The starting design was a 92-residue helical minibinder modelled against a fucose-specific lectin from Fusarium, with its first helix and the following loop lying across the lectin's strands and loops. All structures and effects on binding described here were computed predictions, not measurements.

Target sequence, possibly one domain of the lectin: MASAEAFKELPRDIAAVDIKGMTYVFFVNSNHQLCYLKSPGLGTDDYEPILVKLTDGDLKVKCGSRQIAAAAWQGGNGTEIRIYCIAPEKGECENKGYIQEVSFGSSTGWEHGLLGYKEEGRPYVDKDASLTACVHAWPDKTDIKVFASGKGENGRPKITMHQYSYGHKKWLPKVISNKVSDW

Starting binder: MPLSPADLDEIERDFRRRVGIGAGQGGIAQLGRQAFAVAREINRAEPGLSAEEIRDRVRARMLKEAPANLTPRQREDLADMFEVFDEELAAS

Predicted starting complex, target first:
């Protein structure tokens, strides 16, 4: 007879970064916890799963969500990592979800990031939205873009980009296409 | 109302969230660390000060101690740092 473990699922999404000779693979586990595998690179079989524990409070992930994106760069104070996943409104697992940011810095450890942190302007997402992210680290700024798929007007697919605005000092959304075909 | 050392820690975390991806990460972040170090020194010396009083004292001290010959970039970084610093103290 199949055990309870037979109902555990592999993560539907994973996100990877490679920074300063270390590979990270991020995912949300079956207990709604943010996790990663970490390895010094090619040829190792021993990835150790690590739970992300924040230094500034609890991390809540929306029930059933597996969406994940990540970006990393070398900043002025060492390695910087950003992870994007889905938080439940008001911390209640079943509530509607929005993109949240989890930040790693060498001197700070893991903390909540700015995206999704404040109630105003929360980037709500559709249940099945896909996430991806990219980063360009310019000498005088870091340009991070977080993309989410979703339904626009009339149920047509769209892609929304979330980007930090230096002029406004906050994250701003922009629909970059609502002509995405269902092909 | 008087700020506690724990209040300053929380305010600095909020500051870092904003400047961690902002322009001039090294300069603004470094200036912010200096500003919060001064804020903590003032808080220890005068525990009864409000957020507004600490804000004004930190600004005055940092401007007095700044080199007379700052470059335009350095002046901009300092102004940008104070903008975020002031906003986070006001929100506390």
């Amino acid at each position: 007879m199949a055990s309870a473990e037979a109902f555990k699922e592999l993560p539907r999404d994973i996100a990877a970064v490679d920074i300063k000779g270390m590979t990270y693979v991020f995912f949300v586990n079956s207990n709604h916890q943010l996790c990663y595998l970490k390895s010094p690179g090619l040829g190792t079989d021993d990835y150790e799963p690590i739970l992300v524990k924040l230094t500034d409070g609890d991390l809540k992930v929306k029930c059933g969500s597996r969406q994940i994106a990540a970006a990393a760069w070398q900043g002025g104070n060492g390695t910087e990592i950003r992870i994007y996943c889905i938080a439940p409104e008001k911390g209640e697992c079943e509530n509607k979800g929005y993109i949240q940011e989890v930040s790693f810095g060498s001197s700070t450890g893991w903390e909540h990031g700015l995206l999704g942190y404040k109630e105003e302007g929360r980037p709500y997402v559709d249940k099945d939205a896909s996430l991806t992210a990219c980063v360009h680290a310019w000498p005088d700024k870091t340009d991070i873009k977080v993309f989410a798929s979703g339904k626009g007007e009339n149920g047509r697919p769209k892609i929304t980009m979330h980007q930090y605005s230096y002029g406004h000092k906050k994250w701003l959304p922009k629909v970059i296409s609502n002509k995405v075909s269902d092909w | 109302m008087p700020l506690s050392p724990a209040d300053l820690d929380e305010i600095e975390r909020d500051f870092r969230r904003r400047v961690g991806i902002g322009a001039g990460q090294g300069g603004i972040a470094q200036l912010g660390r200096q500003a919060f170090a001064v804020a903590r020194e003032i808080n220890r010396a005068e525990p009864g000060l409000s957020a507004e009083e600490i804000r004004d004292r930190v600004r005055a001290r940092m401007l007095k101690e700044a080199p007379a010959n700052l470059t335009p970039r350095q002046r901009e970084d300092l102004a940008d740092m104070f903008e975020v610093f002031d906003e986070e103290l006001a929100a506390s």

On helix 1 of the binder, R13 rested against target D56, while R16 touched target T108 and formed a salt bridge with E111. Binder R17 paired with target D56 and lay along H112, G113, L114 and Y117, and binder R18 met target L114 and Y164. In the binder's loop, I21 contacted target I144 and Y164, and A23 contacted target Y166. From helix 4, binder V84 leaned on target K169.

## Mutant 1

R16K, I21L, G24L and R73F were made together. R16 had paired with target E111, I21 had lain against target I144 and Y164, and G24 and R73 had grazed target D140. Our calculations indicated that the set disfavored complex formation relative to the baseline, the best design so far, here the starting one. No reliable binding pose emerged. A leucine at the flexible G24 may have strained the loop, but no single edit could be blamed.

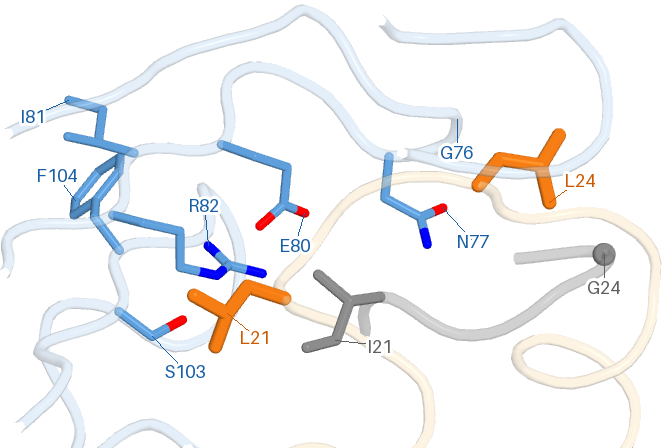
I21L and G24L overlaid on the baseline pose near target N77, R82 and F104, with old side chains gray, new ones orange and target residues blue. Dashes in these pictures mark polar contacts in a single prediction; the text goes by what most predictions agree on, which may be fewer bonds.

## Mutant 2

E88V replaced a helix 4 glutamate that had only brushed target K118. The predicted call was worse. The binder could no longer be placed with confidence, suggesting that attraction between glutamate and lysine mattered even without close contact.

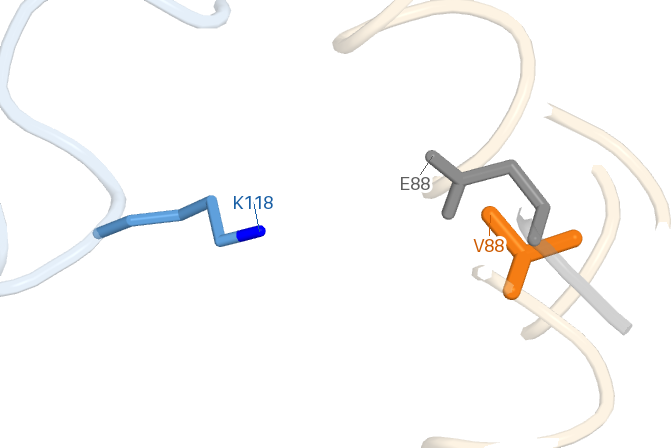
E88V beside target K118.

## Mutant 3

D14L, R16F, R33M and E88L exchanged charged residues for hydrophobic ones. R16 had engaged target T108 and E111, while D14, R33 and E88 had lightly touched target Y117, N77 and K118, respectively. Against the baseline, the mutant was computed to be worse. Its pose was uncertain, and lost electrostatic attraction was one plausible cause.

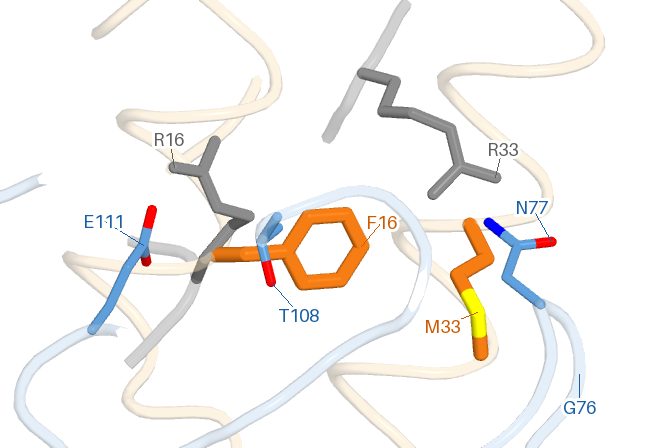
R16F and R33M with target G76, N77, T108 and E111.

## Mutant 4

This mutant combined D14S, R17Y, I21E and R33W. D14 and R33 had been peripheral, whereas R17 had bridged to target D56 and I21 had covered target I144 and Y164. The calculations indicated that the edits disfavored association. No dependable pose was found. Removing a salt bridge and putting a carboxylate against nonpolar surface could both have contributed.

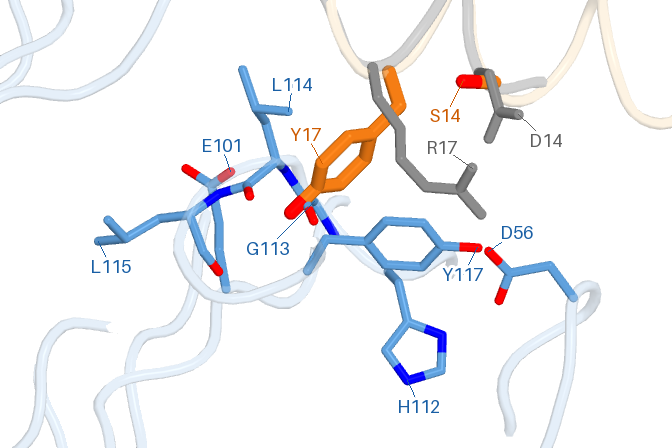
R17Y and D14S overlaid on the baseline pose near target D56, H112, L114 and Y117.

## Mutant 5

E88A cut the glutamate near target K118 back to a methyl group. The modelled verdict was worse, with no settled pose. Since alanine suits helices and lacks valine's branching, the missing carboxylate was the likelier explanation for both results at this position.

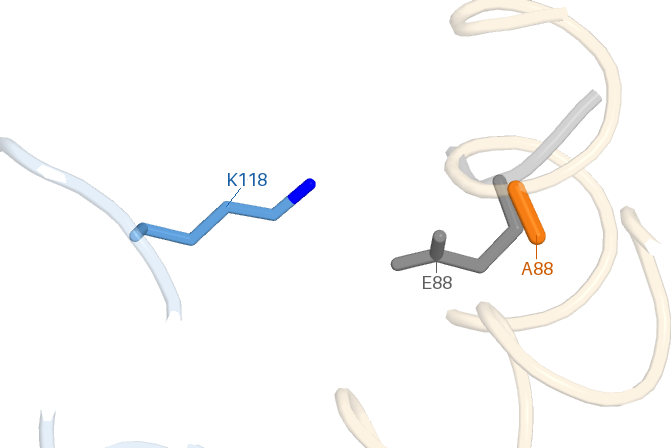
E88A beside target K118.

## Mutant 6

R33A removed a helix 2 arginine that had skimmed target N77. The prediction put it about level with the baseline, and it was not carried forward. A33 made no persistent contact with the target, so the arginine appeared dispensable.

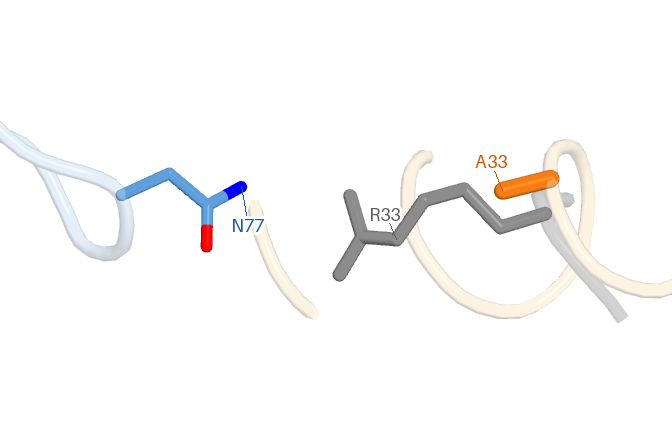
R33A beside target N77.

## Mutant 7

D14W, R18N, D80E and E83I came together. R18 had rested on target L114, its backbone hydrogen-bonded to target Y164. D14 had grazed target Y117, and D80 and E83 target K169. Our calculations indicated a less favorable complex. Its geometry was unresolved; asparagine may have been too short to reach L114, but the other edits could equally have been responsible.

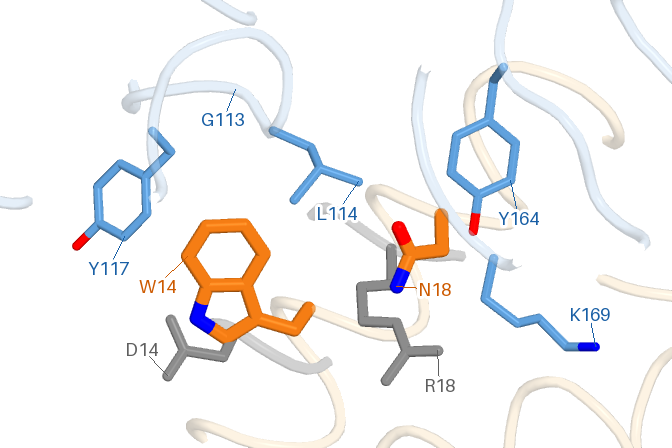
R18N and D14W with target L114, Y117, Y164 and K169.

## Mutant 8

I21R put a long cationic side chain where isoleucine had met target I144 and Y164. The predicted call was worse. The binder found no convincing pose, perhaps because a guanidinium group is costly to strip of water among nonpolar and aromatic residues.

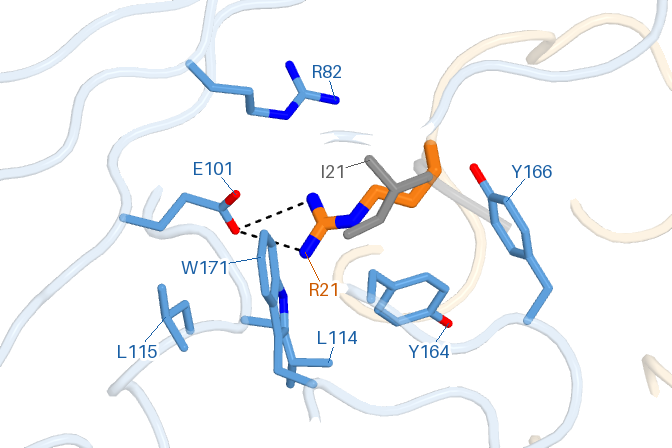
I21R among target R82, E101, L114, Y164 and W171.

## Mutant 9

D14R reversed a charge at the edge of target Y117. Compared with the baseline, it was computed to be worse. No trustworthy pose remained to explain this, though another positive charge on an arginine-rich helix may have been unwelcome near target K118.

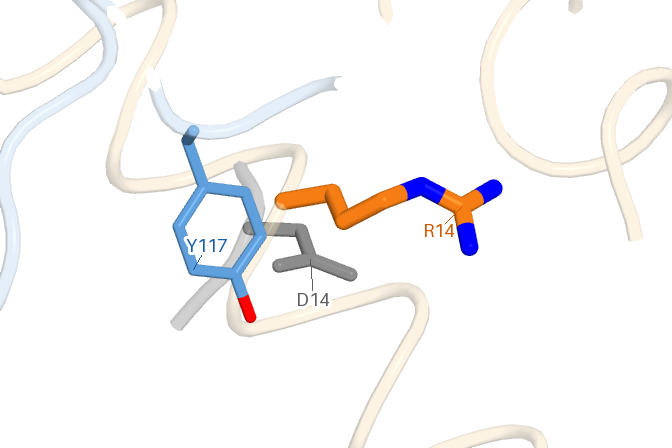
D14R beside target Y117.

## Mutant 10

R33N placed a short amide where arginine had brushed target N77. The calculations indicated that it disfavored complex formation, and the pose became uncertain. Because alanine had been tolerated, losing arginine was an unlikely cause. Asparagine's low helix propensity fitted the evidence better.

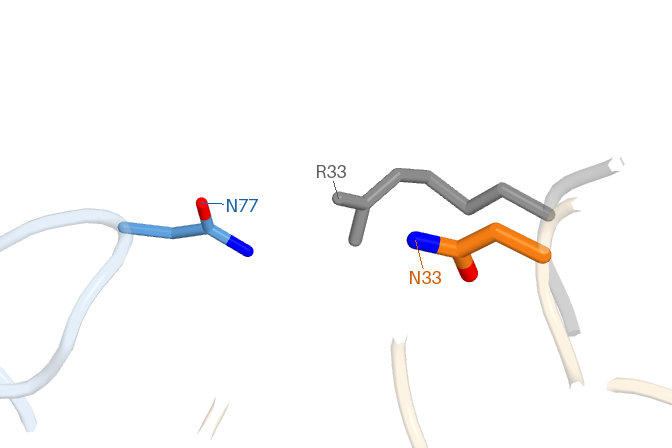
R33N beside target N77.

## Mutant 11

I21Y exchanged the isoleucine lying on target I144 and Y164 for a tyrosine. The modelled verdict was far better, and this became the baseline.

Y21 packed against target E101, L114, Y164 and W171 and hydrogen-bonded to E101, W171 and the L114 backbone. Its own backbone bonded to target T142 and Y166, and binder E88 gained a salt bridge with target K118. Tyrosine probably suited this pocket because its ring covered the nonpolar walls while its uncharged hydroxyl, able both to donate and to accept hydrogen bonds, satisfied the polar groups.

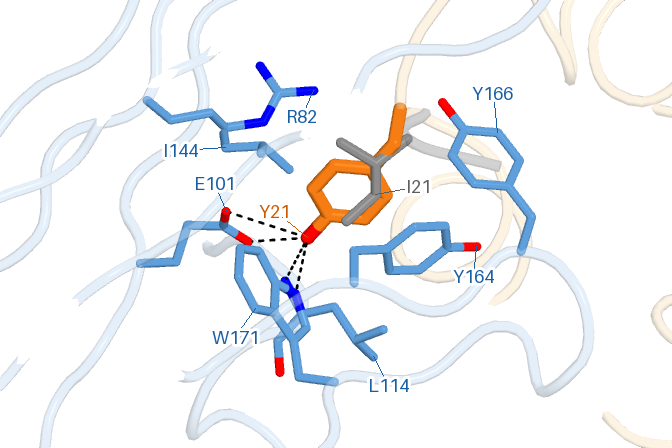
I21Y among target E101, L114, I144, Y164, Y166 and W171.

## Mutant 12

D14V, R17M, A23N and K64A were added to the Y21 baseline. D14 had grazed target Y117, and A23 now only skirted target W138, P139, D140 and T142. R17 had bridged to target D56 and hydrogen-bonded to target Y117 and the H112 backbone. K64, on helix 3, had no lasting contact. Against the baseline, the mutant was computed to be far better, and all four edits were carried forward.

V14 settled against target Y117 and K118. M17 gave up arginine's polar bonds but kept its packing along target H112, G113, L114 and Y117. N23 met target G75, P139 and D140 and hydrogen-bonded to the G76 backbone, while A64 stayed clear. Binder R13 now bridged to target D56, and binder E10 packed against and hydrogen-bonded to target Y117, although Y21 lost its bonds to target L114 and Y166. Broader nonpolar packing and an extra loop anchor plausibly explained the gain, but no edit was isolated.

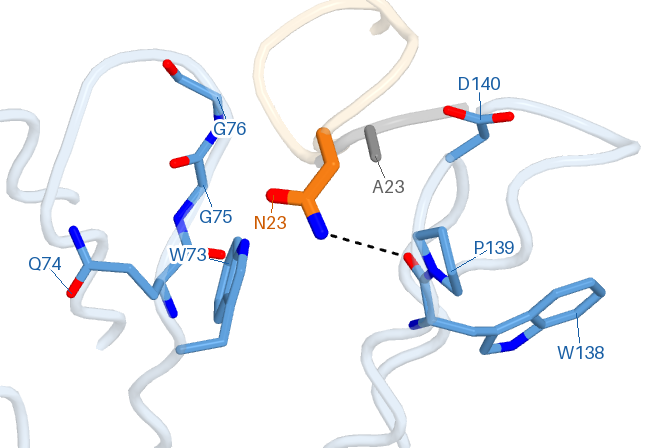
A23N with target G75, G76, P139 and D140.

## Mutant 13

Y21F removed only the hydroxyl that had bonded to target E101 and W171. Our calculations indicated that it disfavored complex formation. F21 touched target W73, R82, I144 and Y164 but no longer E101, L114 or W171. Binder N23 lost contact with target G75, and binder V84 with target K169. The hydroxyl thus appeared to hold the ring in place.

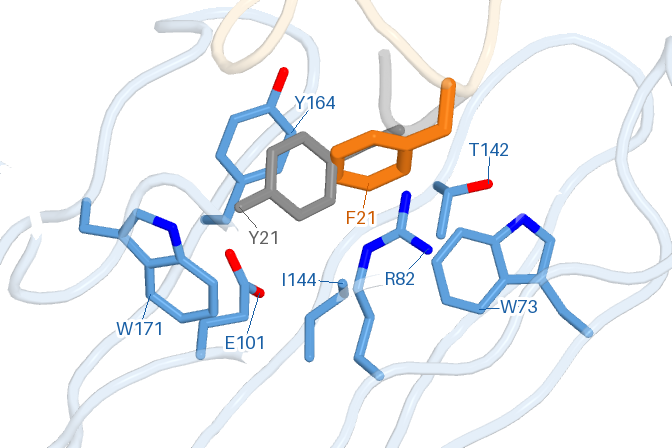
Y21F among target W73, R82, E101, Y164 and W171.

## Mutant 14

V14E, Y21L, G24H and D77L were combined. V14 had lain on target Y117 and K118 and Y21 had filled the pocket, while G24 and D77 had no stable partners. The predicted call was far worse.

The pose shifted, taking E14 to target Y164 and K169. L21 lay against target W73, T142, I144, Y164 and Y166, and H24 hydrogen-bonded to target Y166. Binder E10 gained a salt bridge with target K118, but it and binder R13 lost their hydrogen bonds to target Y117. The new contacts apparently could not make up for the tyrosine's bonds and the original seating of helix 1.

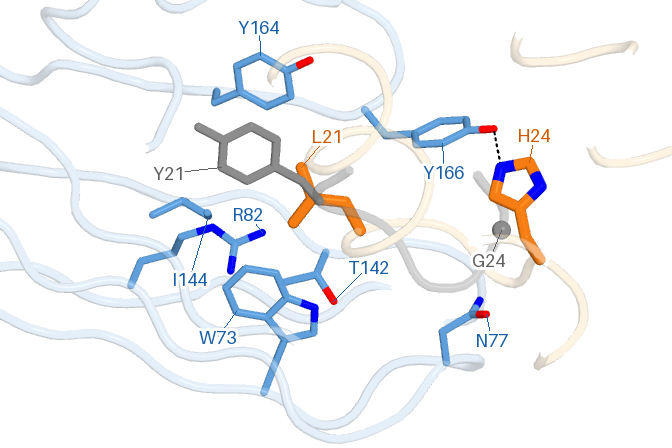
Y21L and G24H with target W73, T142, I144, Y164 and Y166.

## Mutant 15

Y21R substituted arginine for the tyrosine bonded to target E101 and W171. Relative to the baseline, the prediction was worse. R21 made only a backbone hydrogen bond to target R82 and did not pair with E101. Binder M17 and N23 lost target G113 and G75, respectively, and binder R73 lost a salt bridge with target D140. Despite its glutamate, the pocket seemed ill suited to a cation, perhaps because target R82 bordered it.

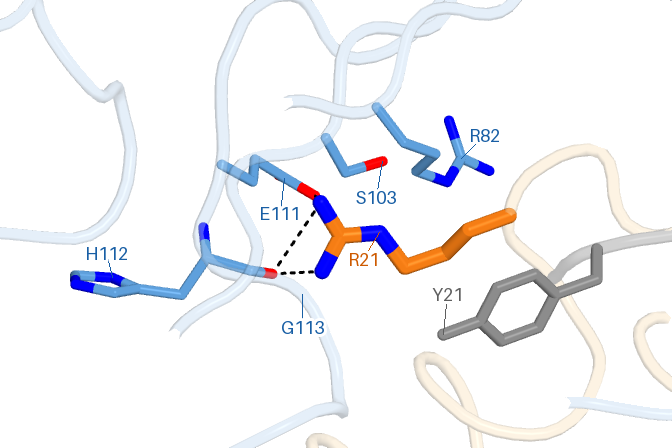
Y21R near target R82, E111 and H112, with the old binder overlaid on the new pose.

## Mutant 16

This mutant carried E10R, R18K, Y21S and G22P. E10 had bonded to target Y117, and R18 to target Y164 and the H168 and K169 backbones. Y21 had occupied the pocket, and G22 had brushed target T142. The calculations indicated that the set strongly disfavored association. No reliable pose survived. Serine was probably too short to stand in for tyrosine, and proline may have distorted the loop, but the effects could not be separated.

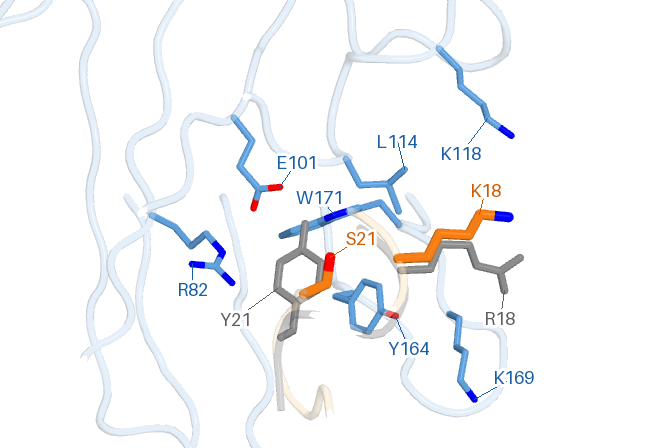
Y21S and R18K with target E101, L114, Y164, K169 and W171.

## Mutant 17

R13E reversed the charge of a residue that had bridged to target D56 and hydrogen-bonded to target Y117. The modelled verdict was worse. E13 made neither bond and sat close to D56, so repulsion had probably replaced attraction.

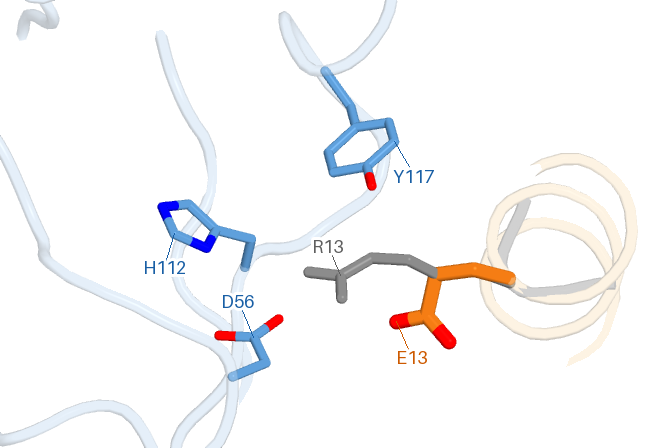
R13E with target D56, H112 and Y117.

## Mutant 18

E10R, M17E, Y21T and I28L were made together. E10 had bonded to target Y117, M17 had covered target H112, G113, L114 and Y117, Y21 had filled the pocket, and I28 had grazed target Y166 and K169. Against the baseline, the mutant was computed to be far worse. It could not be placed confidently; an underfilled pocket and a charge against L114 were plausible contributors.

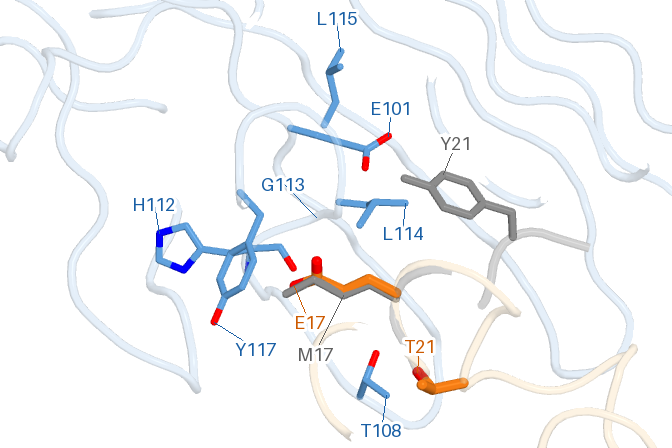
Y21T and M17E overlaid on the baseline pose near target E101, H112, L114 and Y117.

## The resulting design

The best design overall was mutant 12, carrying D14V, R17M, I21Y, A23N and K64A. It was predicted to be far better than the start, with a confidently modelled interface.

Final binder: MPLSPADLDEIERVFRMRVGYGNGQGGIAQLGRQAFAVAREINRAEPGLSAEEIRDRVRARMLAEAPANLTPRQREDLADMFEVFDEELAAS

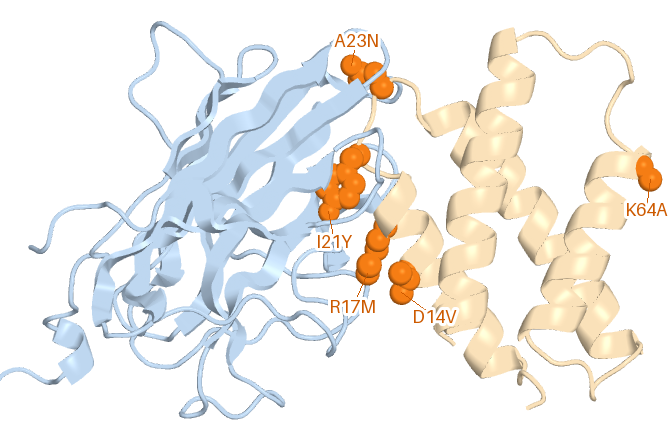
The final complex, with the target pale blue, the binder pale orange and side chains that differ from the start shown as orange spheres.

The predictions most clearly favored tyrosine at binder position 21, with its ring against target L114, I144 and Y164 and its hydroxyl bonded to target E101 and W171. Single edits also supported arginine at 13 facing target D56 and glutamate at 88 facing target K118. Nonpolar residues at 14 and 17 around target Y117, and asparagine at 23 beside target G76, were favored as a group. Binder E10, R18, the G20 backbone, R73, D80 and V84 completed the modelled interface, though none was tested alone.

The predictions argued against aliphatic or charged residues at 21, and even against phenylalanine there. They also disfavored an acid at 13, arginine at 14, asparagine at 33 and loss of the carboxylate at 88.